Q: How can a nanobody grip a surface that mixes greasy helical side chains with charged residues and backbone polar groups?

A: It has to cover the greasy parts without denying the polar ones their partners. That is the problem at this site on a phage tail protein from Oxalobacteraceae. All structures and binding changes here are computed, not measured.

Q: The target is: MTQKYKVKVSNTVLVPVQGTLADSDGQAQPFKIVLVCERLAAKQLRTAFNTLNVVDIPQFLTPLIKGWREQDLVLEQDGTPAEFCSEALEALFNIAGIPQLVFNTYNAESAAKAKN

The starting nanobody is: EVQLLESGGGLVQAGDSLRLSCAASGRTSSLKVMGWFRQAPGKEREFVAAIYWKFGLTYYADSVKGRFTISRDNAKNTVYLQMNSLKPEDTAIYYCAAATKVIPIVELRAETFEYWGQGTQVTVSS

Computed backbone of the complex, before any changes:
């Protein structure tokens, strides 16, 4: 390895995203998605946070997402939840508000947290 | 519409270093990710490394992590693969590849890349 030191963190970050979306009757329906993501080094994350425009969020997140453990917003034609792939992820990120919610959650889950 | 040209291959001994280059020309402003694949005789083409153009994120196959470094030249639309501590198992034809969509890291496979170079031979003798 070219690294001098090893740090005690997983290369994977679980990103539990939940909220509500209106259904066809206008009723707020809860959703919960668990994304499995690649962890970025703190320097890379700070650079992205300082330079990222809202329109760039899907392009920033897409390479980092390795899969999902739960996901019920993107469905196959038969109504079953879609398996993870780039097309399904693109469909997920086309839902308004989802990319921003994922980004905020990713940042929160990637950071060390003080016990306050 | 996009052409990729690899260079820098050759014959080296185990433990040596080698740097590959891939120059992109044509409609290069549409490229979102570039990378390297390799194919050893009798095997399928396998992923080696990728770099995402917008944010400079890099990702490596486990077999080369820590030994290979992918980088880019901001001005030349050129991607490099620095290969250190070469092993006989690294012997292969190395192909440059590029795509116009941002590809999730778990989908960094030959089938998701749109443009390919002709390849450059790397041979590592013991």
């Amino acid at each position: 390895m070219t690294q001098k030191y090893k740090v005690k963190v997983s290369n994977t970050v679980l990103v539990p995203v939940q909220g509500t979306l209106a259904d066809s009757d206008g009723q707020a329906q809860p959703f919960k998605i668990v994304l499995v993501c690649e962890r970025l080094a703190a320097k890379q994350l700070r650079t992205a946070f300082n330079t990222l425009n809202v329109v760039d969020i899907p392009q920033f997140l897409t390479p980092l997402i390795k899969g999902w453990r739960e996901q019920d917003l993107v469905l196959e034609q038969d109504g079953t939840p879609a398996e993870f792939c780039s097309e399904a992820l693109e469909a997920l990120f086309n839902i308004a508000g989802i990319p921003q919610l994922v980004f905020n959650t990713y940042n929160a889950e990637s950071a060390a947290k003080a016990k306050n | 519409e996009v052409q990729l040209l690899e260079s820098g291959g050759g014959l080296v001994q185990a433990g040596d270093s080698l740097r590959l280059s891939c120059a992109a020309s044509g409609r290069t402003s549409s490229l979102k990710v570039m990378g390297w694949f390799r194919q050893a005789p009798g095997k399928e083409r396998e992923f080696v490394a990728a770099i995402y153009w917008k944010f400079g994120l890099t990702y490596y196959a486990d077999s080369v992590k820590g030994r290979f470094t992918i980088s880019r030249d901001n001005a030349k639309n050129t991607v490099y693969l620095q290969m250190n501590s070469l092993k006989p198992e690294d012997t292969a034809i190395y192909y440059c590849a590029a795509a116009t969509k941002v590809i999730p890291i778990v989908e960094l496979r030959a089938e998701t890349f749109e443009y390919w170079g002709q390849g450059t031979q790397v041979t590592v003798s013991s």

Numbering runs sequentially along each chain. Mutations are in the nanobody, and each variant is compared with the baseline, the best design so far.

F55 in CDR2 touches target L52, D56, Q59 and F60. I105 in CDR3 touches target E38 and P63, with a backbone hydrogen bond to P63. Do F55Y and I105V make the binder less sticky?

A: Yes, it is predicted to be less sticky, with no reliable pose. The added hydroxyl may suit the greasy patch poorly, or valine may be too short.

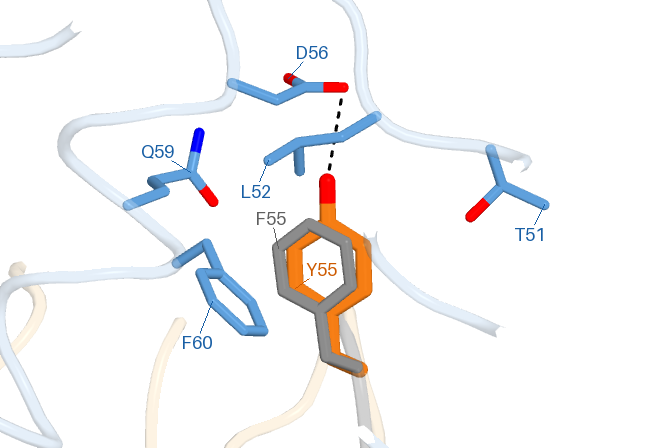
F55Y near target L52, D56 and F60, with the old side chain gray, the new one orange and target residues blue. The close-ups each come from a single predicted structure, whose polar contacts are dashed; some don't hold up in repeat predictions, and the text doesn't count them.

Q: Does F55Y with I105L, at those same contacts, favor or disfavor binding?

A: It disfavors predicted binding, and the pose is again uncertain. Leucine restores isoleucine's size, so suspicion falls on the shared tyrosine, though branching could matter too.

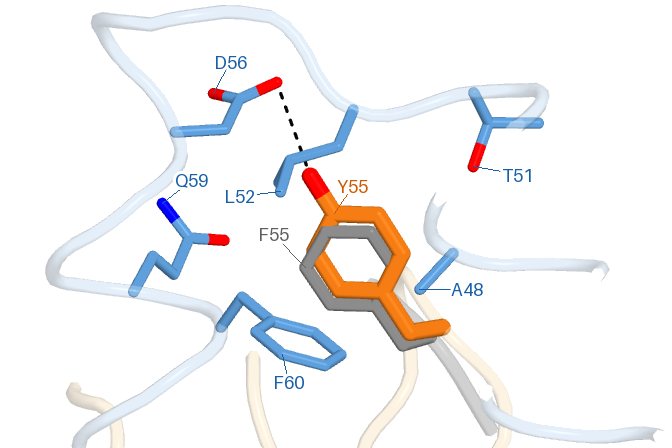
F55Y beside target L52, Q59 and F60.

Q: I103 grazes target P63, and P104 meets target T62 and S86. What's the verdict on I103Y with P104Y?

A: Unfavorable: much weaker predicted binding, with no dependable placement. Two large rings may crowd the loop.

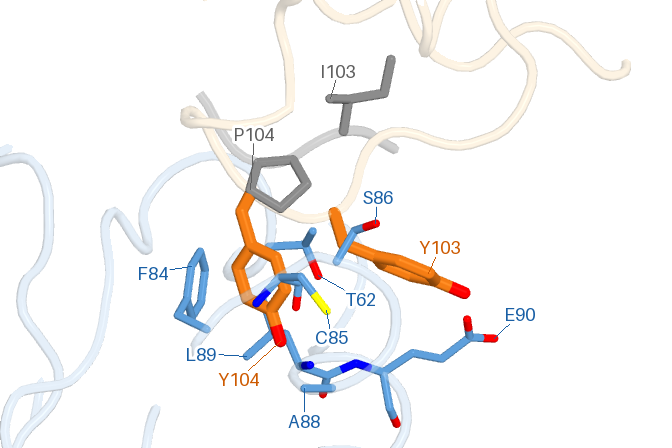
P104Y and I103Y, overlaid on the earlier pose, near target T62, F84 and S86.

Q: V106 touches target K66, while A110 has no steady contact. Do V106P and A110P reduce the hold?

A: No, the modelled hold is firmer, and both enter the baseline. P106 adds target F84, P104 reaches target L89, and I105 now touches target I65, moving its backbone hydrogen bond there from P63. The prolines may stiffen CDR3 in a useful shape.

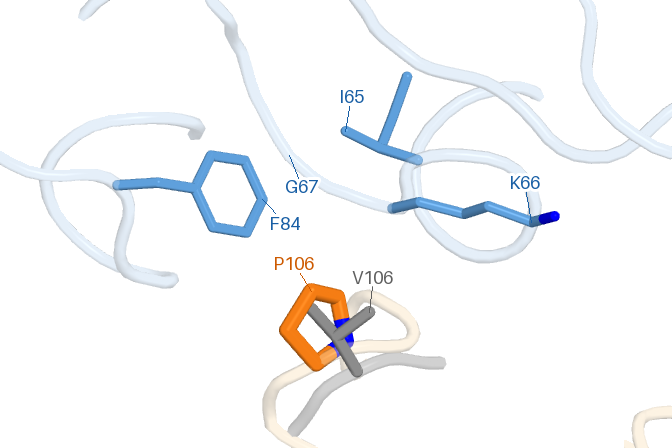
V106P beside target K66 and F84.

Q: Y52 rests against target P63, and P104 now meets target T62, F84, S86 and L89. Is Y52E with P104N deleterious?

A: Yes, strongly so in the prediction, and the pose is unresolved. Both put polar groups against largely nonpolar surface, a likely cost.

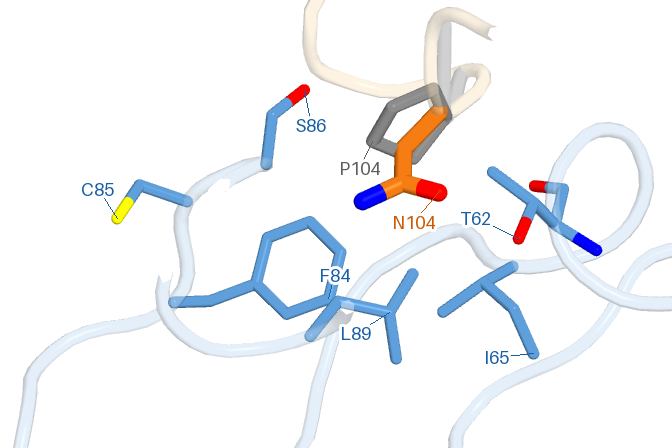
P104N, overlaid on the earlier pose, near target T62, F84 and L89.

Q: F55 touches target L52, D56 and F60, and L57 touches target L40, F60, P63 and L64. Is binding preserved with F55Q and L57S?

A: No, predicted binding drops sharply, leaving no trustworthy pose. Glutamine and serine probably cover this hydrophobic patch poorly.

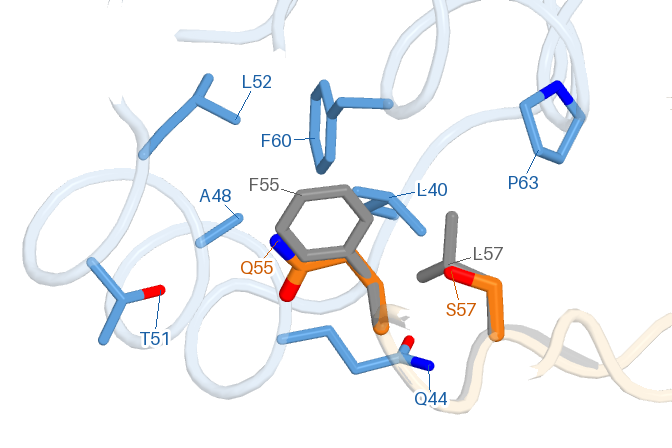
F55Q and L57S, overlaid on the earlier pose, near target L40, L52 and F60.

Q: Back at Y52 by target P63 and P104 by target F84 and L89, do Y52D and P104K make it less sticky?

A: Yes, far less in the model, which cannot settle on a placement. Burying charges against nonpolar residues is probably expensive.

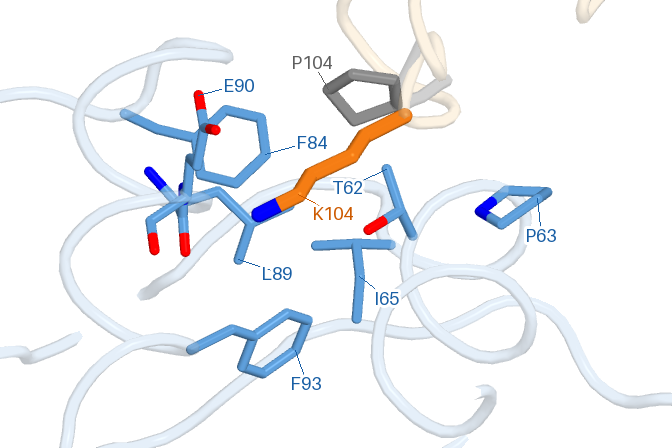
P104K, overlaid on the earlier pose, near target T62, F84 and L89.

Q: P104 still meets target T62, F84, S86 and L89, while T112 has no steady contact. Does P104A with T112N favor binding?

A: It greatly favors predicted binding, and both are carried forward. A104 keeps only target F84, N112 makes no steady contact, and nanobody K54 leaves target Q59. These losses don't explain the gain. Alanine might let the loop settle, but T112N could contribute.

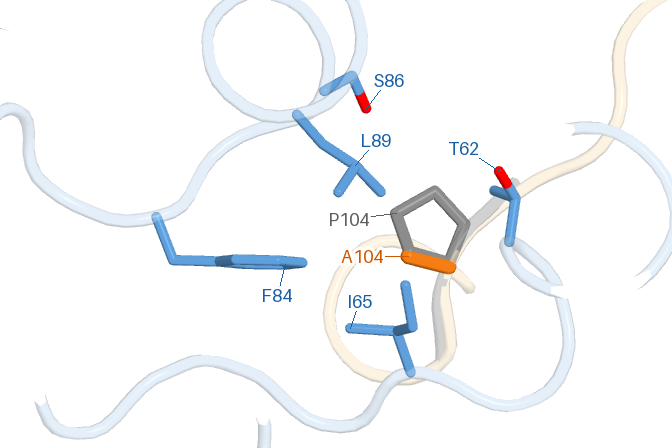
P104A near target T62, F84 and L89.

Q: L57 covers target L40, F60, P63 and L64. I105 lies along target P63 through K66, hydrogen bonded to I65. What's the verdict on L57K with I105W?

A: Unfavorable: far weaker computed binding and no clear pose. Lysine brings charge to a greasy patch, and tryptophan may be too bulky.

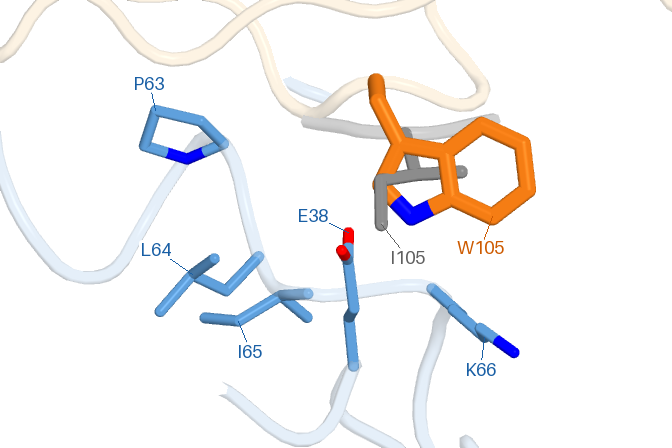
I105W beside target P63, L64, I65 and K66.

Q: Y52 contacts target P63, and I103 brushes target T62 and P63. Do Y52K and I103V reduce the hold?

A: Yes, the predicted hold falls steeply, and the placement is uncertain. Losing the ring against proline seems likelier to matter than trimming a marginal contact.

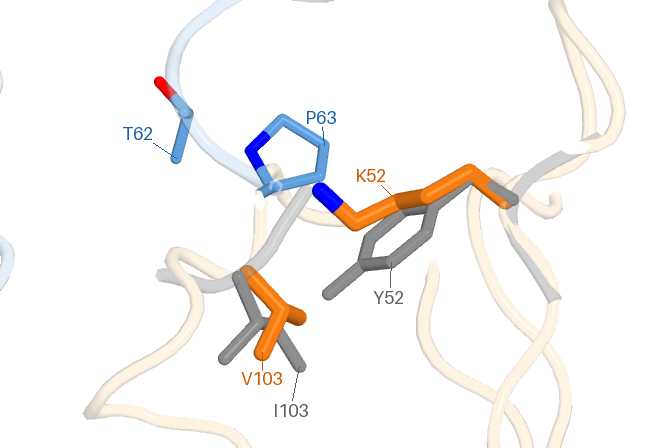
Y52K and I103V, overlaid on the earlier pose, near target T62 and P63.

Q: K32 in CDR1 skims target Q59, and L57 sits among target L40, F60, P63 and L64. Is K32R with L57M deleterious?

A: Yes, severely, by prediction. Both keep their partners, F55 loses target D56, and E107 gains a hydrogen bond to the backbone of target S86. Such small shifts hardly explain the drop, though flexible methionine may fit less snugly.

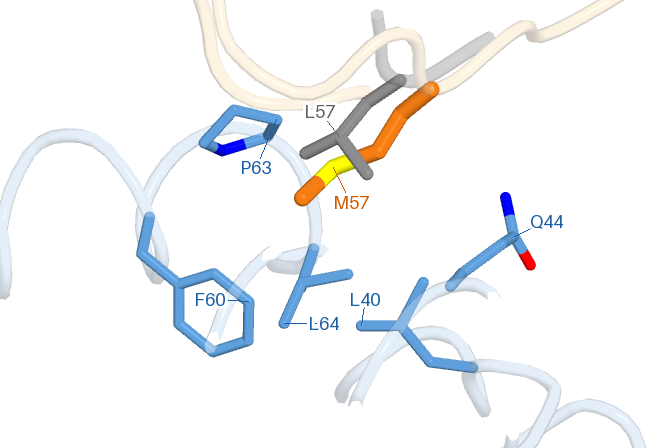
L57M among target L40, F60, P63 and L64.

Q: With I103 brushing target T62 and P63, and I105 along target P63 through K66, is binding preserved after I103M and I105F?

A: No, predicted binding is greatly reduced. M103 remains marginal, and F105 keeps the backbone hydrogen bond but loses the packing, suggesting that the ring doesn't fit. New hydrogen bonds from Y59 to target P63 and from A104 to target S86 apparently cannot compensate.

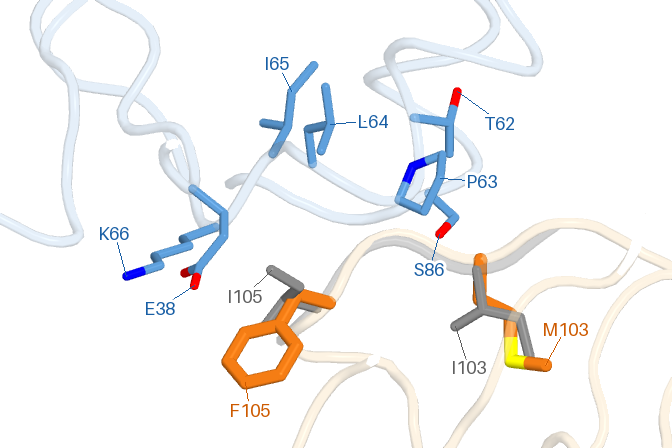
I105F and I103M near target T62, P63, I65 and K66.

Q: Y52 touches target P63, and Y59 touches target E38. Do Y52R and Y59F make it less sticky?

A: Yes, much less in the prediction, without a credible pose. Charges of either sign at 52 accompany losses, suggesting that the ring matters, although Y59's missing hydroxyl may count too.

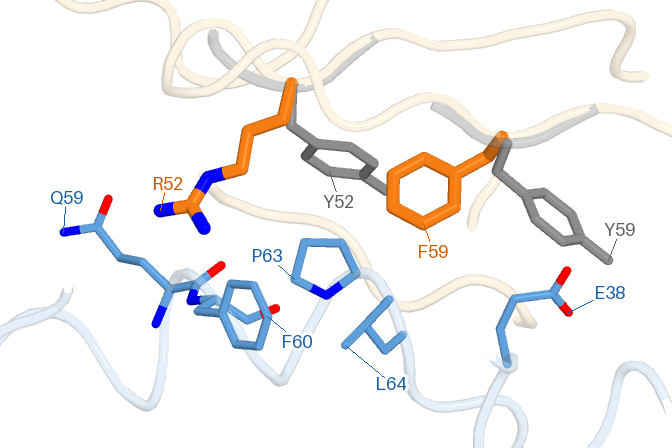
Y52R and Y59F, overlaid on the earlier pose, near target E38 and P63.

Q: F55 meets target L52, D56, Q59 and F60, and I105 follows target P63 through K66. Does F55W with I105L favor binding?

A: It strongly disfavors computed binding. W55 adds target A48 and Y59 engages target P63, but L57 loses target F60 and L64. L105 keeps only target K66 and the backbone bond to I65. The altered shapes may unseat neighboring packing.

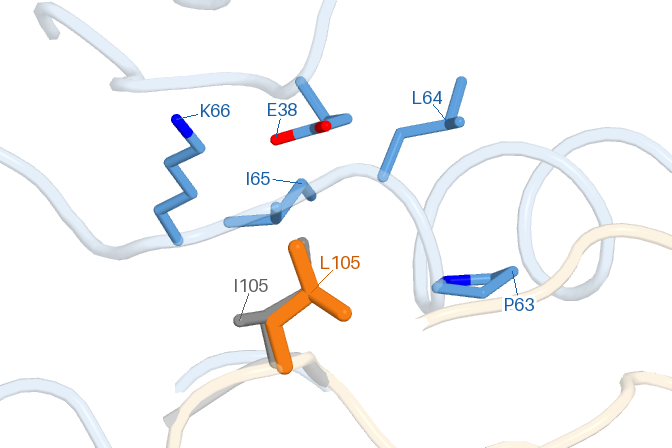
I105L beside target P63, I65 and K66.

Q: I105 runs along that same stretch, and P106 touches target K66 and F84. What's the verdict on I105T with P106S?

A: Unfavorable: much weaker predicted binding, with the pose in doubt. These small polar residues probably sacrifice both hydrophobic contact and loop stiffness.

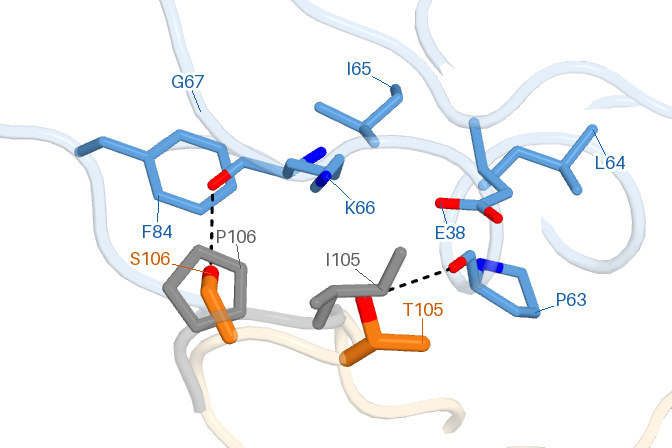
I105T and P106S near target I65, K66 and F84.

Q: F55 lies against target L52, D56, Q59 and F60, and A104 against target F84. Do F55Y and A104L reduce the hold?

A: Yes, the modelled hold is far weaker, with no convincing placement. Tyrosine at 55 is suspect again, and 104 may lack room for leucine.

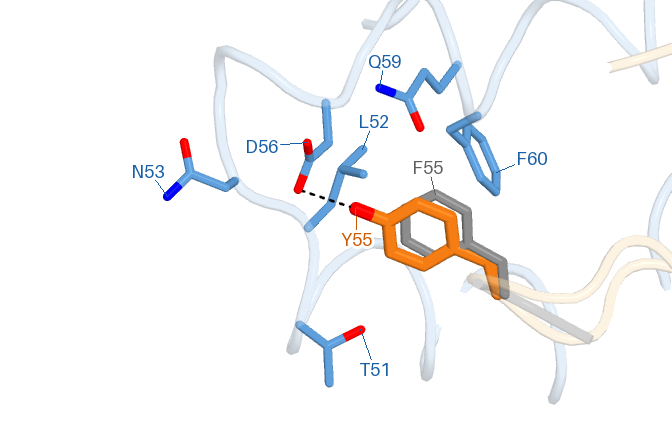
F55Y near target L52, D56 and F60.

Q: V102 touches target Q59, T62 and P63, and E107 hydrogen bonds to target S86. Is V102L with E107D deleterious?

A: No, it is predicted to be advantageous, and both join the baseline. L102 keeps target Q59 and T62 but loses P63. D107 nestles against target S86, hydrogen bonding to its side chain and backbone. A104 also bonds to S86, and K54 regains target Q59. The shorter acid may draw the loop closer, though leucine's share is unknown.

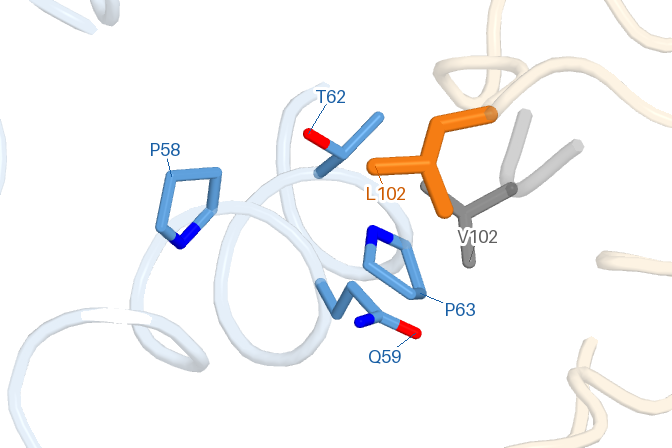
V102L beside target Q59, T62 and P63.

Q: F55 and L57 together cover target L40, L52, F60, P63 and L64. Is binding preserved with F55R and L57Y?

A: No, predicted binding falls heavily, and no pose is reliable. Charge and extra bulk probably both disrupt this patch.

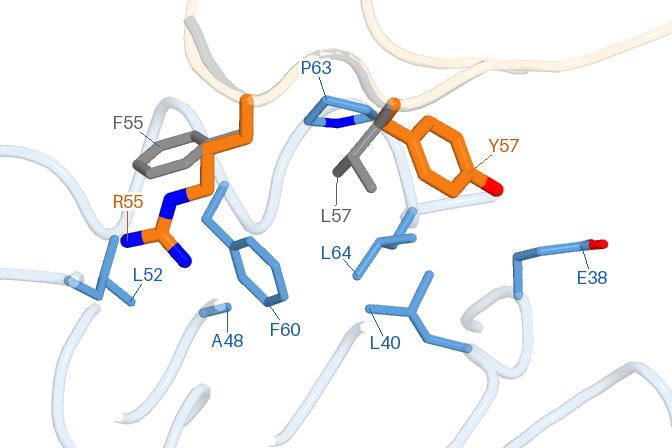
L57Y and F55R, overlaid on the earlier pose, near target L40, L52 and F60.

Q: Which design comes out best?

A: The one carrying V102L, P104A, V106P, E107D, A110P and T112N. Its interface is confidently modelled, and its predicted binding is far better than the start's.

Its sequence is: EVQLLESGGGLVQAGDSLRLSCAASGRTSSLKVMGWFRQAPGKEREFVAAIYWKFGLTYYADSVKGRFTISRDNAKNTVYLQMNSLKPEDTAIYYCAAATKLIAIPDLRPENFEYWGQGTQVTVSS

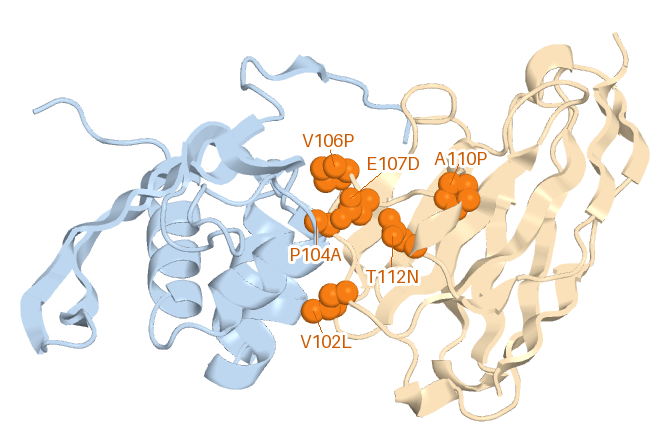
The final complex, target pale blue and binder pale orange, with changed side chains as orange spheres.

Q: What does this target want from a binder?

A: The predictions favor closely fitted hydrophobic side chains in CDR2: Y52 against target P63, F55 against target L52 and F60, and L57 among target L40, F60 and L64. Beside them, K54 forms a salt bridge with target D56.

In CDR3, they favor leucine at 102 by target Q59 and T62, a small residue at 104 and proline at 106 by target F84, isoleucine at 105 with its backbone bonded to target I65, and a short acid at 107 for target S86.

They disfavor charge at 52, 55 and 57, large or polar side chains at 104, and even conservative swaps at 55, 57 and 105. Because the mutations come in pairs, each single-position preference remains an inference.